# A minibinder against a Pezizomycotina SSCRP protein

The starting design was a 67-residue minibinder modelled against an SSCRP protein from Pezizomycotina, or possibly one domain of it.

Target sequence: MFLSSALTLLTLASTAFAHPSLTPRDAQTVHLTFHGGPASYSMEFAADGVVHQTNNDIAVSIIDAPDYFAQSNCHFVTDGPVAFVSSISPQGVQQLLVGPPQPIRSVSCSGVCLPTYSDCYINGQPQGTCCAGYCAANKCRPWVNPYA

Starting design: QIVISEEDREEILEEAAKNGPPFFGMNKFQMRVLLKQVKHLIEQTEDPKEKKLAENLAKALEKEIAQ

The two are predicted to dock like this:
Amino acid sequence: MFLSSALTLLTLASTAFAHPSLTPRDAQTVHLTFHGGPASYSMEFAADGVVHQTNNDIAVSIIDAPDYFAQSNCHFVTDGPVAFVSSISPQGVQQLLVGPPQPIRSVSCSGVCLPTYSDCYINGQPQGTCCAGYCAANKCRPWVNPYA
Amino acid sequence: QIVISEEDREEILEEAAKNGPPFFGMNKFQMRVLLKQVKHLIEQTEDPKEKKLAENLAKALEKEIAQ
Repeated sequence: MFLSSALTLLTLASTAFAHPSLTPRDAQTVHLTFHGGPASYSMEFAADGVVHQTNNDIAVSIIDAPDYFAQSNCHFVTDGPVAFVSSISPQGVQQLLVGPPQPIRSVSCSGVCLPTYSDCYINGQPQGTCCAGYCAANKCRPWVNPYA
Repeated sequence: QIVISEEDREEILEEAAKNGPPFFGMNKFQMRVLLKQVKHLIEQTEDPKEKKLAENLAKALEKEIAQ
């Protein structure tokens, strides 16, 4: 006679919807540069959802994100209300404009994006978002400054 | 200051002509940037085939942006 059937249900319920399974070895490296006029600071970290403190109080107006789709895949914490607006610098660098300019307290990034010239579209099927540039003729194409 | 690279322009224009312009995964901001660069190509190119393909791509971008 087995009375263990109720205990089996309890053990099965504990496995649902665990935290993300990303590991640091599989996560892309993100490079961000935060500009406040002539002042700036940079950060480098894995896109694994870990929160990173900036420890910097400059009022940031521009965030350069040359190698990661920060617009959708990063979360920036500020003290006040903020809007982030996509831009591209004259040099072809992907940017977020920060309005109003203010300190960024922390950042976290997660998710995979597609490297430059990888296939973004195969046989009518999307493959993901380009880390940098745009999806055209089935490949992630870079924004190009012709004078560089 | 941003242009379509010489390496990419033929592939982009020929794919758009062959299969229609695939704007998949592009937001309207990216489409406006590309449109500006395609218009610059129209003004600069001396190849009539390239010019016609670029004009067709510009029209398709304008239509998609307006939606």

All structures and changes in binding described here were computed, and none was checked by experiment.

The binder's N-terminal loop lay along target Val144, with a backbone hydrogen bond from binder Val3. On helix 1, Asp8 and Glu11 formed salt bridges with target Arg141. The following loop reached target Tyr121 and Pro126, while helix 2 covered target Ile88, Tyr134 and Trp143. Each mutant was compared with its parent, the best design up to that point.

## The two binder loops and helix 1

F24H replaced a central-loop phenylalanine that rested on target Tyr121 and Pro126. Predicted binding was essentially unchanged, and the parent was kept. Histidine lost Pro126 but stayed against Tyr121 and hydrogen-bonded to it, perhaps an even trade.

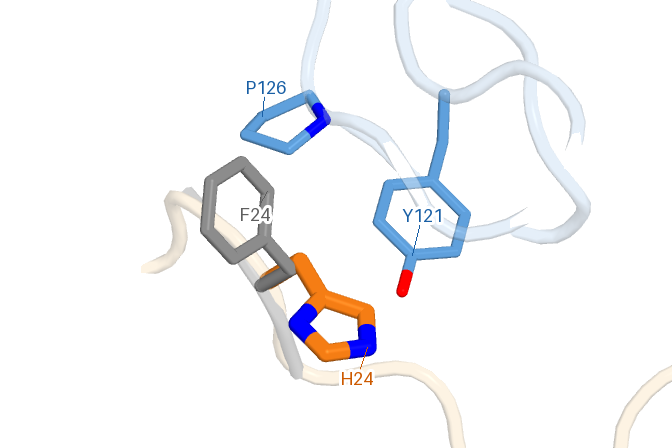
F24H beside target Tyr121 and Pro126, with the old side chain gray, the new one orange and target residues blue. Throughout, dashed lines are the polar contacts of just the one model drawn; the text counts only contacts that most of the models share.

I2L altered the N-terminal residue that touched target Ile88, Gly92 and Trp143. The mutant far outperformed its parent in silico and took its place. Leucine kept Ile88 and Gly92 and exchanged Trp143 for Val144 and Asn145, while binder Ile12 gained target Arg141. Moving the branch away from the backbone probably improved the fit.

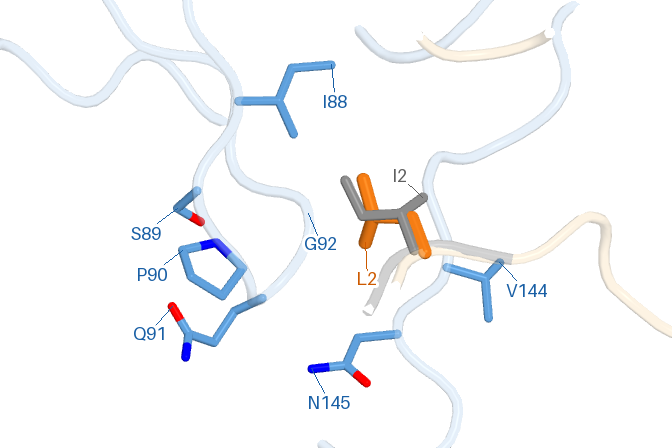
I2L among target Ile88, Gly92, Val144 and Asn145.

D8E/E15D/F29H changed both helices. Binder Asp8 had bonded to target Tyr117 and Arg141, Glu15 had touched target Ala137, and Phe29 had covered target Ser86 to Ile88. The combination was predicted to weaken binding greatly, and no reliable complex emerged. Altered reach of the acids or a more polar ring could each have been responsible.

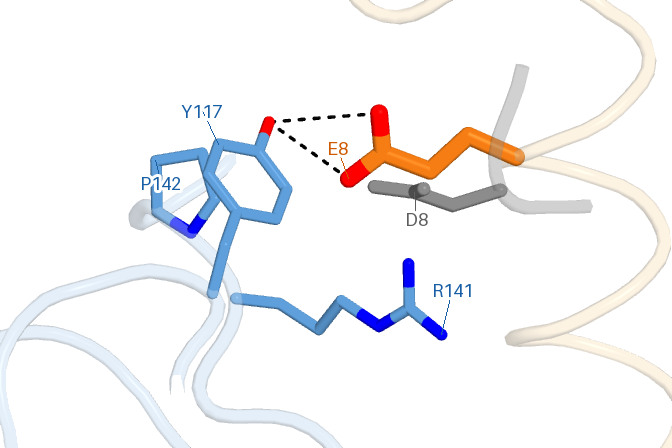
D8E near target Tyr117, Arg141 and Pro142.

P22Q replaced a central-loop proline that only grazed target Tyr121 and Cys135. It underperformed badly in silico. Glutamine merely brushed Tyr121, and packing against target Arg141 shifted from binder Ile12 to Glu11. In this parent, the loop may have given up proline's rigidity for little in return.

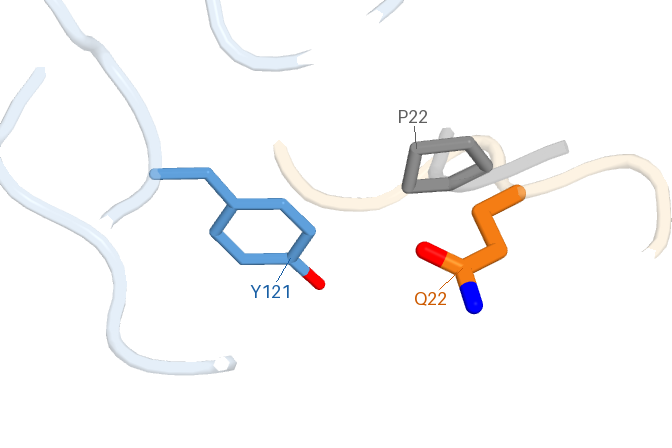
P22Q beside target Tyr121.

S5L/F23S/F24K changed three loosely engaged loop residues. Ser5 had skimmed target Tyr117 and Val144, Phe23 had no lasting partner, and Phe24 by now only grazed target Pro126 and Cys135. The mutant was predicted to strengthen binding and became the parent. Leu5 settled on target Pro142 and Val144, and Lys24 lay against target Tyr121 with a backbone hydrogen bond. Binder Leu2 also gained target Trp143 and Pro22 gained target Ala136, though Val33 lost target Ile88. Added nonpolar contact plausibly helped, but no replacement was tested alone.

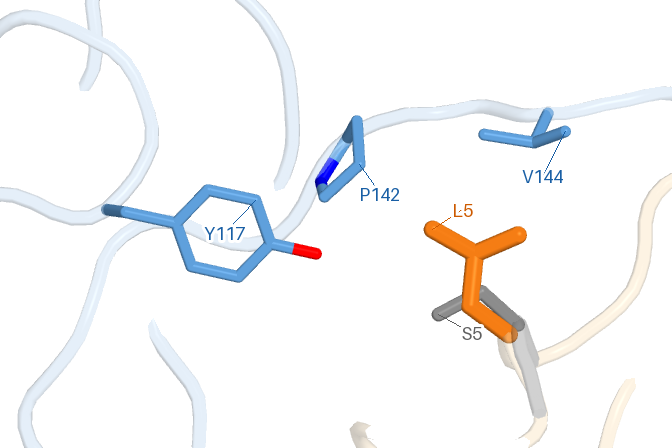
S5L near target Tyr117, Pro142 and Val144.

I4T/P22A/K24Y altered Ile4, which lightly touched target Tyr134, along with the residues resting on target Ala136 and Tyr121. Predicted binding weakened sharply. The binder could not be placed with confidence, so no contacts were available to explain the loss.

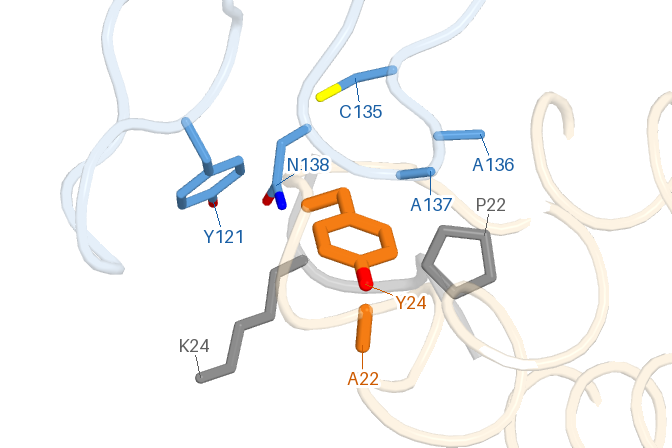
K24Y and P22A overlaid on the parent's pose, near target Tyr121 and Ala136.

## Helix 2 and the N-terminal loop around target Trp143

L5R/Q30F/Q37L replaced the leucine on target Pro142 and Val144 and two helix 2 glutamines. Gln30 had leaned on target Trp143, and Gln37 had grazed it and Tyr134. This mutant heavily underperformed in silico and had no dependable pose. A charge on a nonpolar patch or a bulky ring at position 30 might have been the cause.

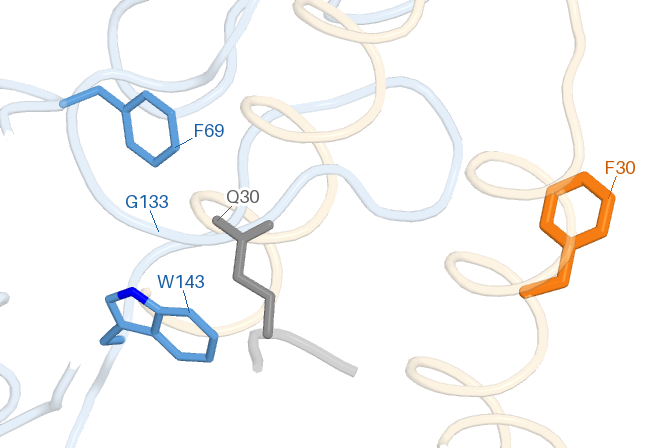
Q30F overlaid on the parent's pose, near target Phe69, Gly133 and Trp143.

L2I/D8E/K24Q affected Leu2, which sat between target Ile88 and Trp143 to Asn145, as well as Asp8 on target Tyr117 and Arg141, and Lys24 on target Tyr121. It was predicted to weaken binding severely, and its placement was uncertain. Undoing I2L was one likely contributor. D8E had now appeared in two large losses, though never alone.

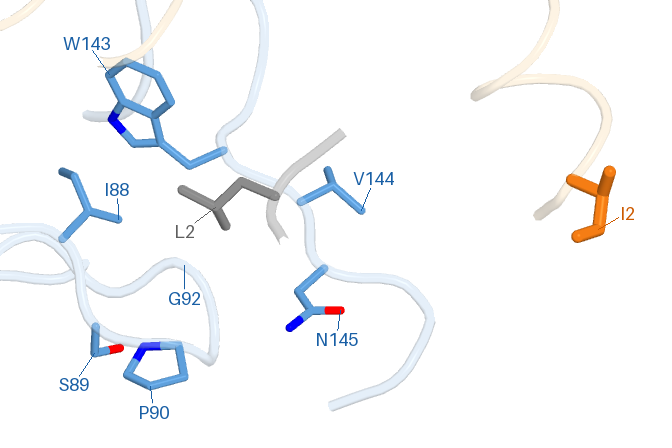
L2I overlaid on the parent's pose, among target Ile88, Trp143, Val144 and Asn145.

L34M changed a helix 2 leucine lying on target Tyr134. It matched the parent in silico and was not carried forward. Methionine met the same ring, apparently an equivalent nonpolar partner.

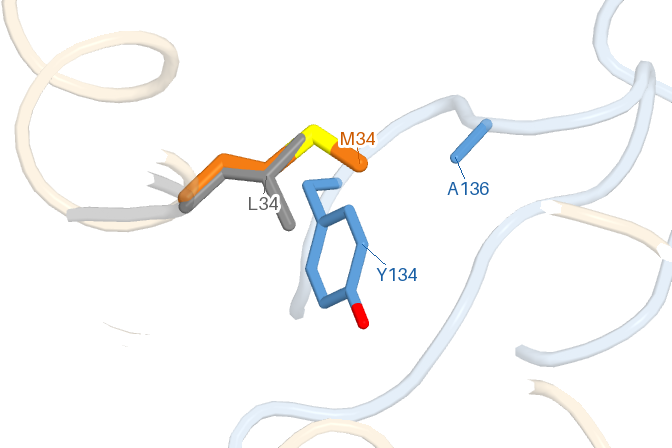
L34M beside target Tyr134 and Ala136.

Q37M replaced the glutamine at the fringe of target Tyr134 and Trp143. Predicted binding hardly moved, so glutamine stayed. Methionine packed against both rings, but the added contact brought no evident benefit.

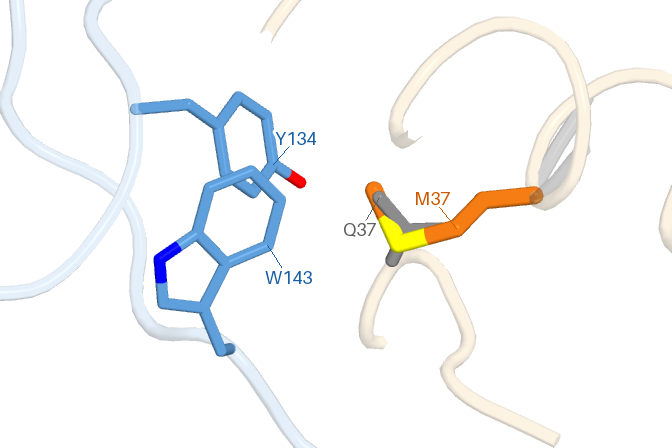
Q37M beside target Tyr134 and Trp143.

## The central loop along target Tyr134 to Asn138

P22L/M26F/L34I changed the proline on target Ala136 and two residues on target Tyr134. The mutant underperformed by a wide margin in silico, with no trustworthy pose. Larger side chains may have crowded the loop, although the three effects could not be separated.

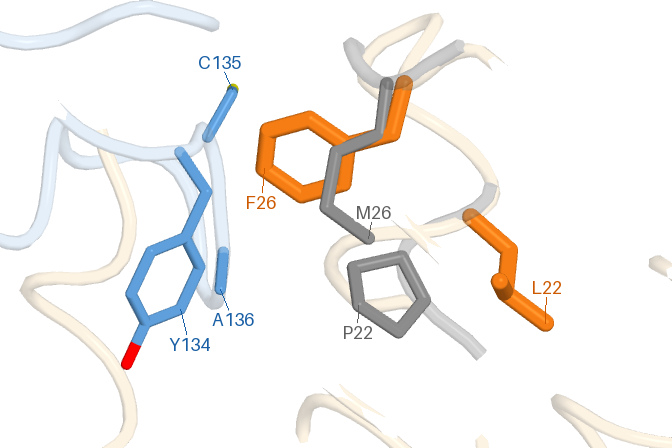
M26F and P22L overlaid on the parent's pose, near target Tyr134, Cys135 and Ala136.

P22Q was tried again, now in a parent carrying S5L/F23S/F24K, where Pro22 rested on target Ala136. It outperformed that parent in silico and was carried forward. Glutamine packed against target Tyr121, Ala137 and Asn138, hydrogen-bonding to the backbone of the latter two and to the Asn138 side chain. Binder Lys24 moved from target Tyr121 to Pro126, and binder Met26 from target Tyr134 to Cys135. The changed neighbours at positions 23 and 24 probably let the amide reach partners it had missed before.

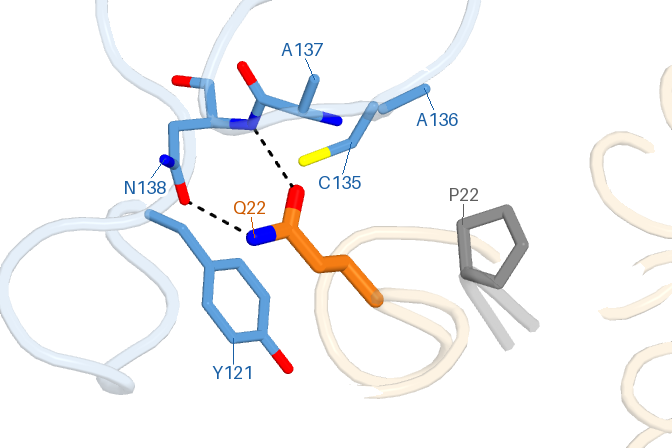
P22Q among target Tyr121, Ala136, Ala137 and Asn138.

## Contacts with target Val144, Arg141 and Tyr134

V3G removed a side chain that touched target Pro146, at the residue whose backbone paired with target Val144. The computed result was a tie, and valine was retained. Glycine kept the hydrogen bond, suggesting that the backbone mattered most here. Binder Leu2 lost some packing, perhaps offset by Met26 gaining target Tyr134 and His40 gaining target Tyr147.

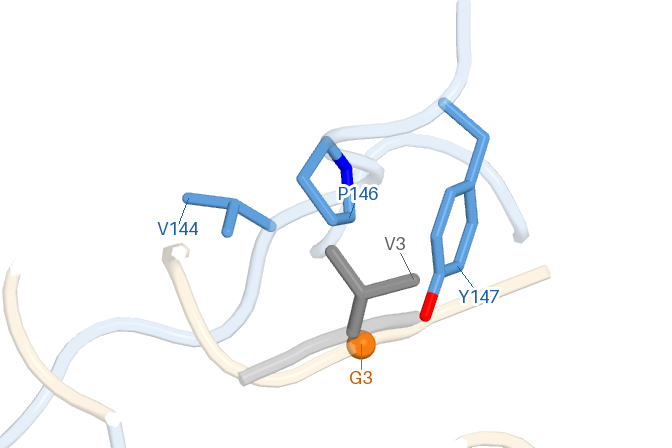
V3G near target Val144, Pro146 and Tyr147.

E11W replaced the helix 1 glutamate that touched target Ala137 and paired with Arg141. It was predicted to weaken binding drastically, leaving no convincing pose. The large indole may not have fitted against this stretch of the target.

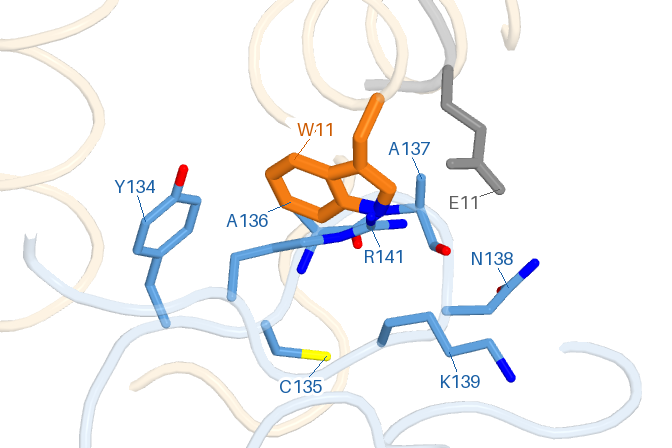
E11W overlaid on the parent's pose, near target Ala137, Asn138 and Arg141.

E11P replaced the same glutamate on target Ala137 and Arg141. It performed about like the parent in silico and was not adopted. Proline only brushed those residues, and binder Asp8 and Ile12 lost some packing. The salt bridge therefore seemed dispensable, pointing to bulk rather than lost charge as the problem with tryptophan.

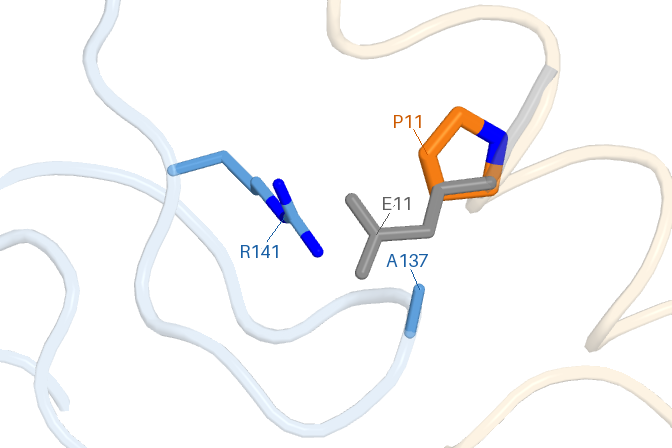
E11P beside target Ala137 and Arg141.

L34V shortened the helix 2 residue on target Tyr134. Predicted binding held level, and leucine remained. Valine touched both Tyr134 and Trp143, consistent with a site that accepted several aliphatic shapes.

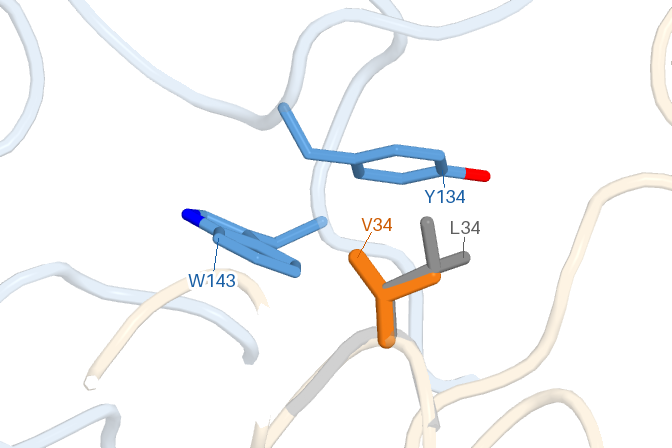
L34V beside target Tyr134 and Trp143.

V3F/I4V/V33R altered Val3 on target Val144 and Pro146, Ile4 at the edge of target Tyr134, and Val33 on target Ile88 and Trp143. It greatly underperformed in silico, and no binding mode was clear. Arginine between two nonpolar target residues was a plausible cause, though either loop replacement could have contributed.

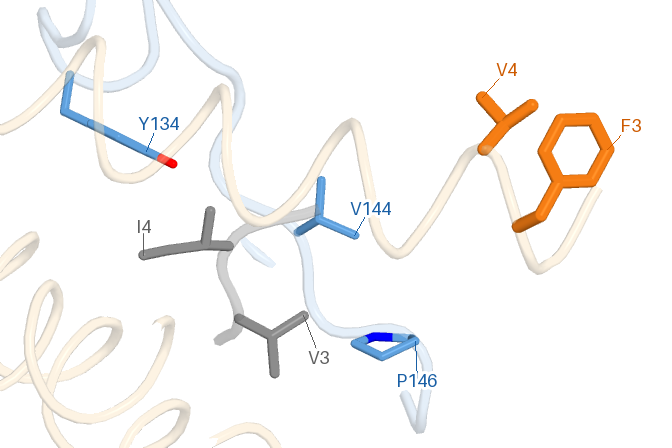
V3F and I4V overlaid on the parent's pose, near target Tyr134, Val144 and Pro146.

## The whole interface

The best design carried I2L/S5L/P22Q/F23S/F24K. It far outperformed the start in silico, and its interface was modelled with confidence.

Final design: QLVILEEDREEILEEAAKNGPQSKGMNKFQMRVLLKQVKHLIEQTEDPKEKKLAENLAKALEKEIAQ

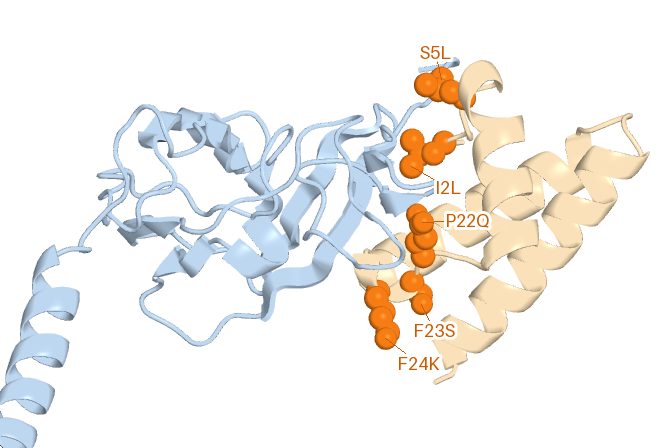
The final complex, with the target pale blue, the binder pale orange and side chains that differ from the start as orange spheres.

The predictions favored an N-terminal loop lying along target Val144, with leucine rather than isoleucine at binder position 2 and a backbone hydrogen bond from position 3. Leu5 added nonpolar contact, although it arrived as part of a group. On helix 1, the favored designs kept Asp8 against target Tyr117 and Arg141. On helix 2 they kept nonpolar Phe29, Val33 and Leu34 over target Ile88, Trp143 and Tyr134, and the best had Gln30 bonded to the backbone of target Gly133. Methionine or valine served equally at 34, as did methionine at 37.

In the central loop, the predictions favored Gln22 bonded to target Ala137 and Asn138, but only alongside Leu5, Ser23 and Lys24. They argued against that glutamine in the earlier background and against tryptophan at 11. Less certainly, since these came only in combinations, they disfavored a longer acid at 8, arginine at 5 or 33, and phenylalanine at 26 or 30.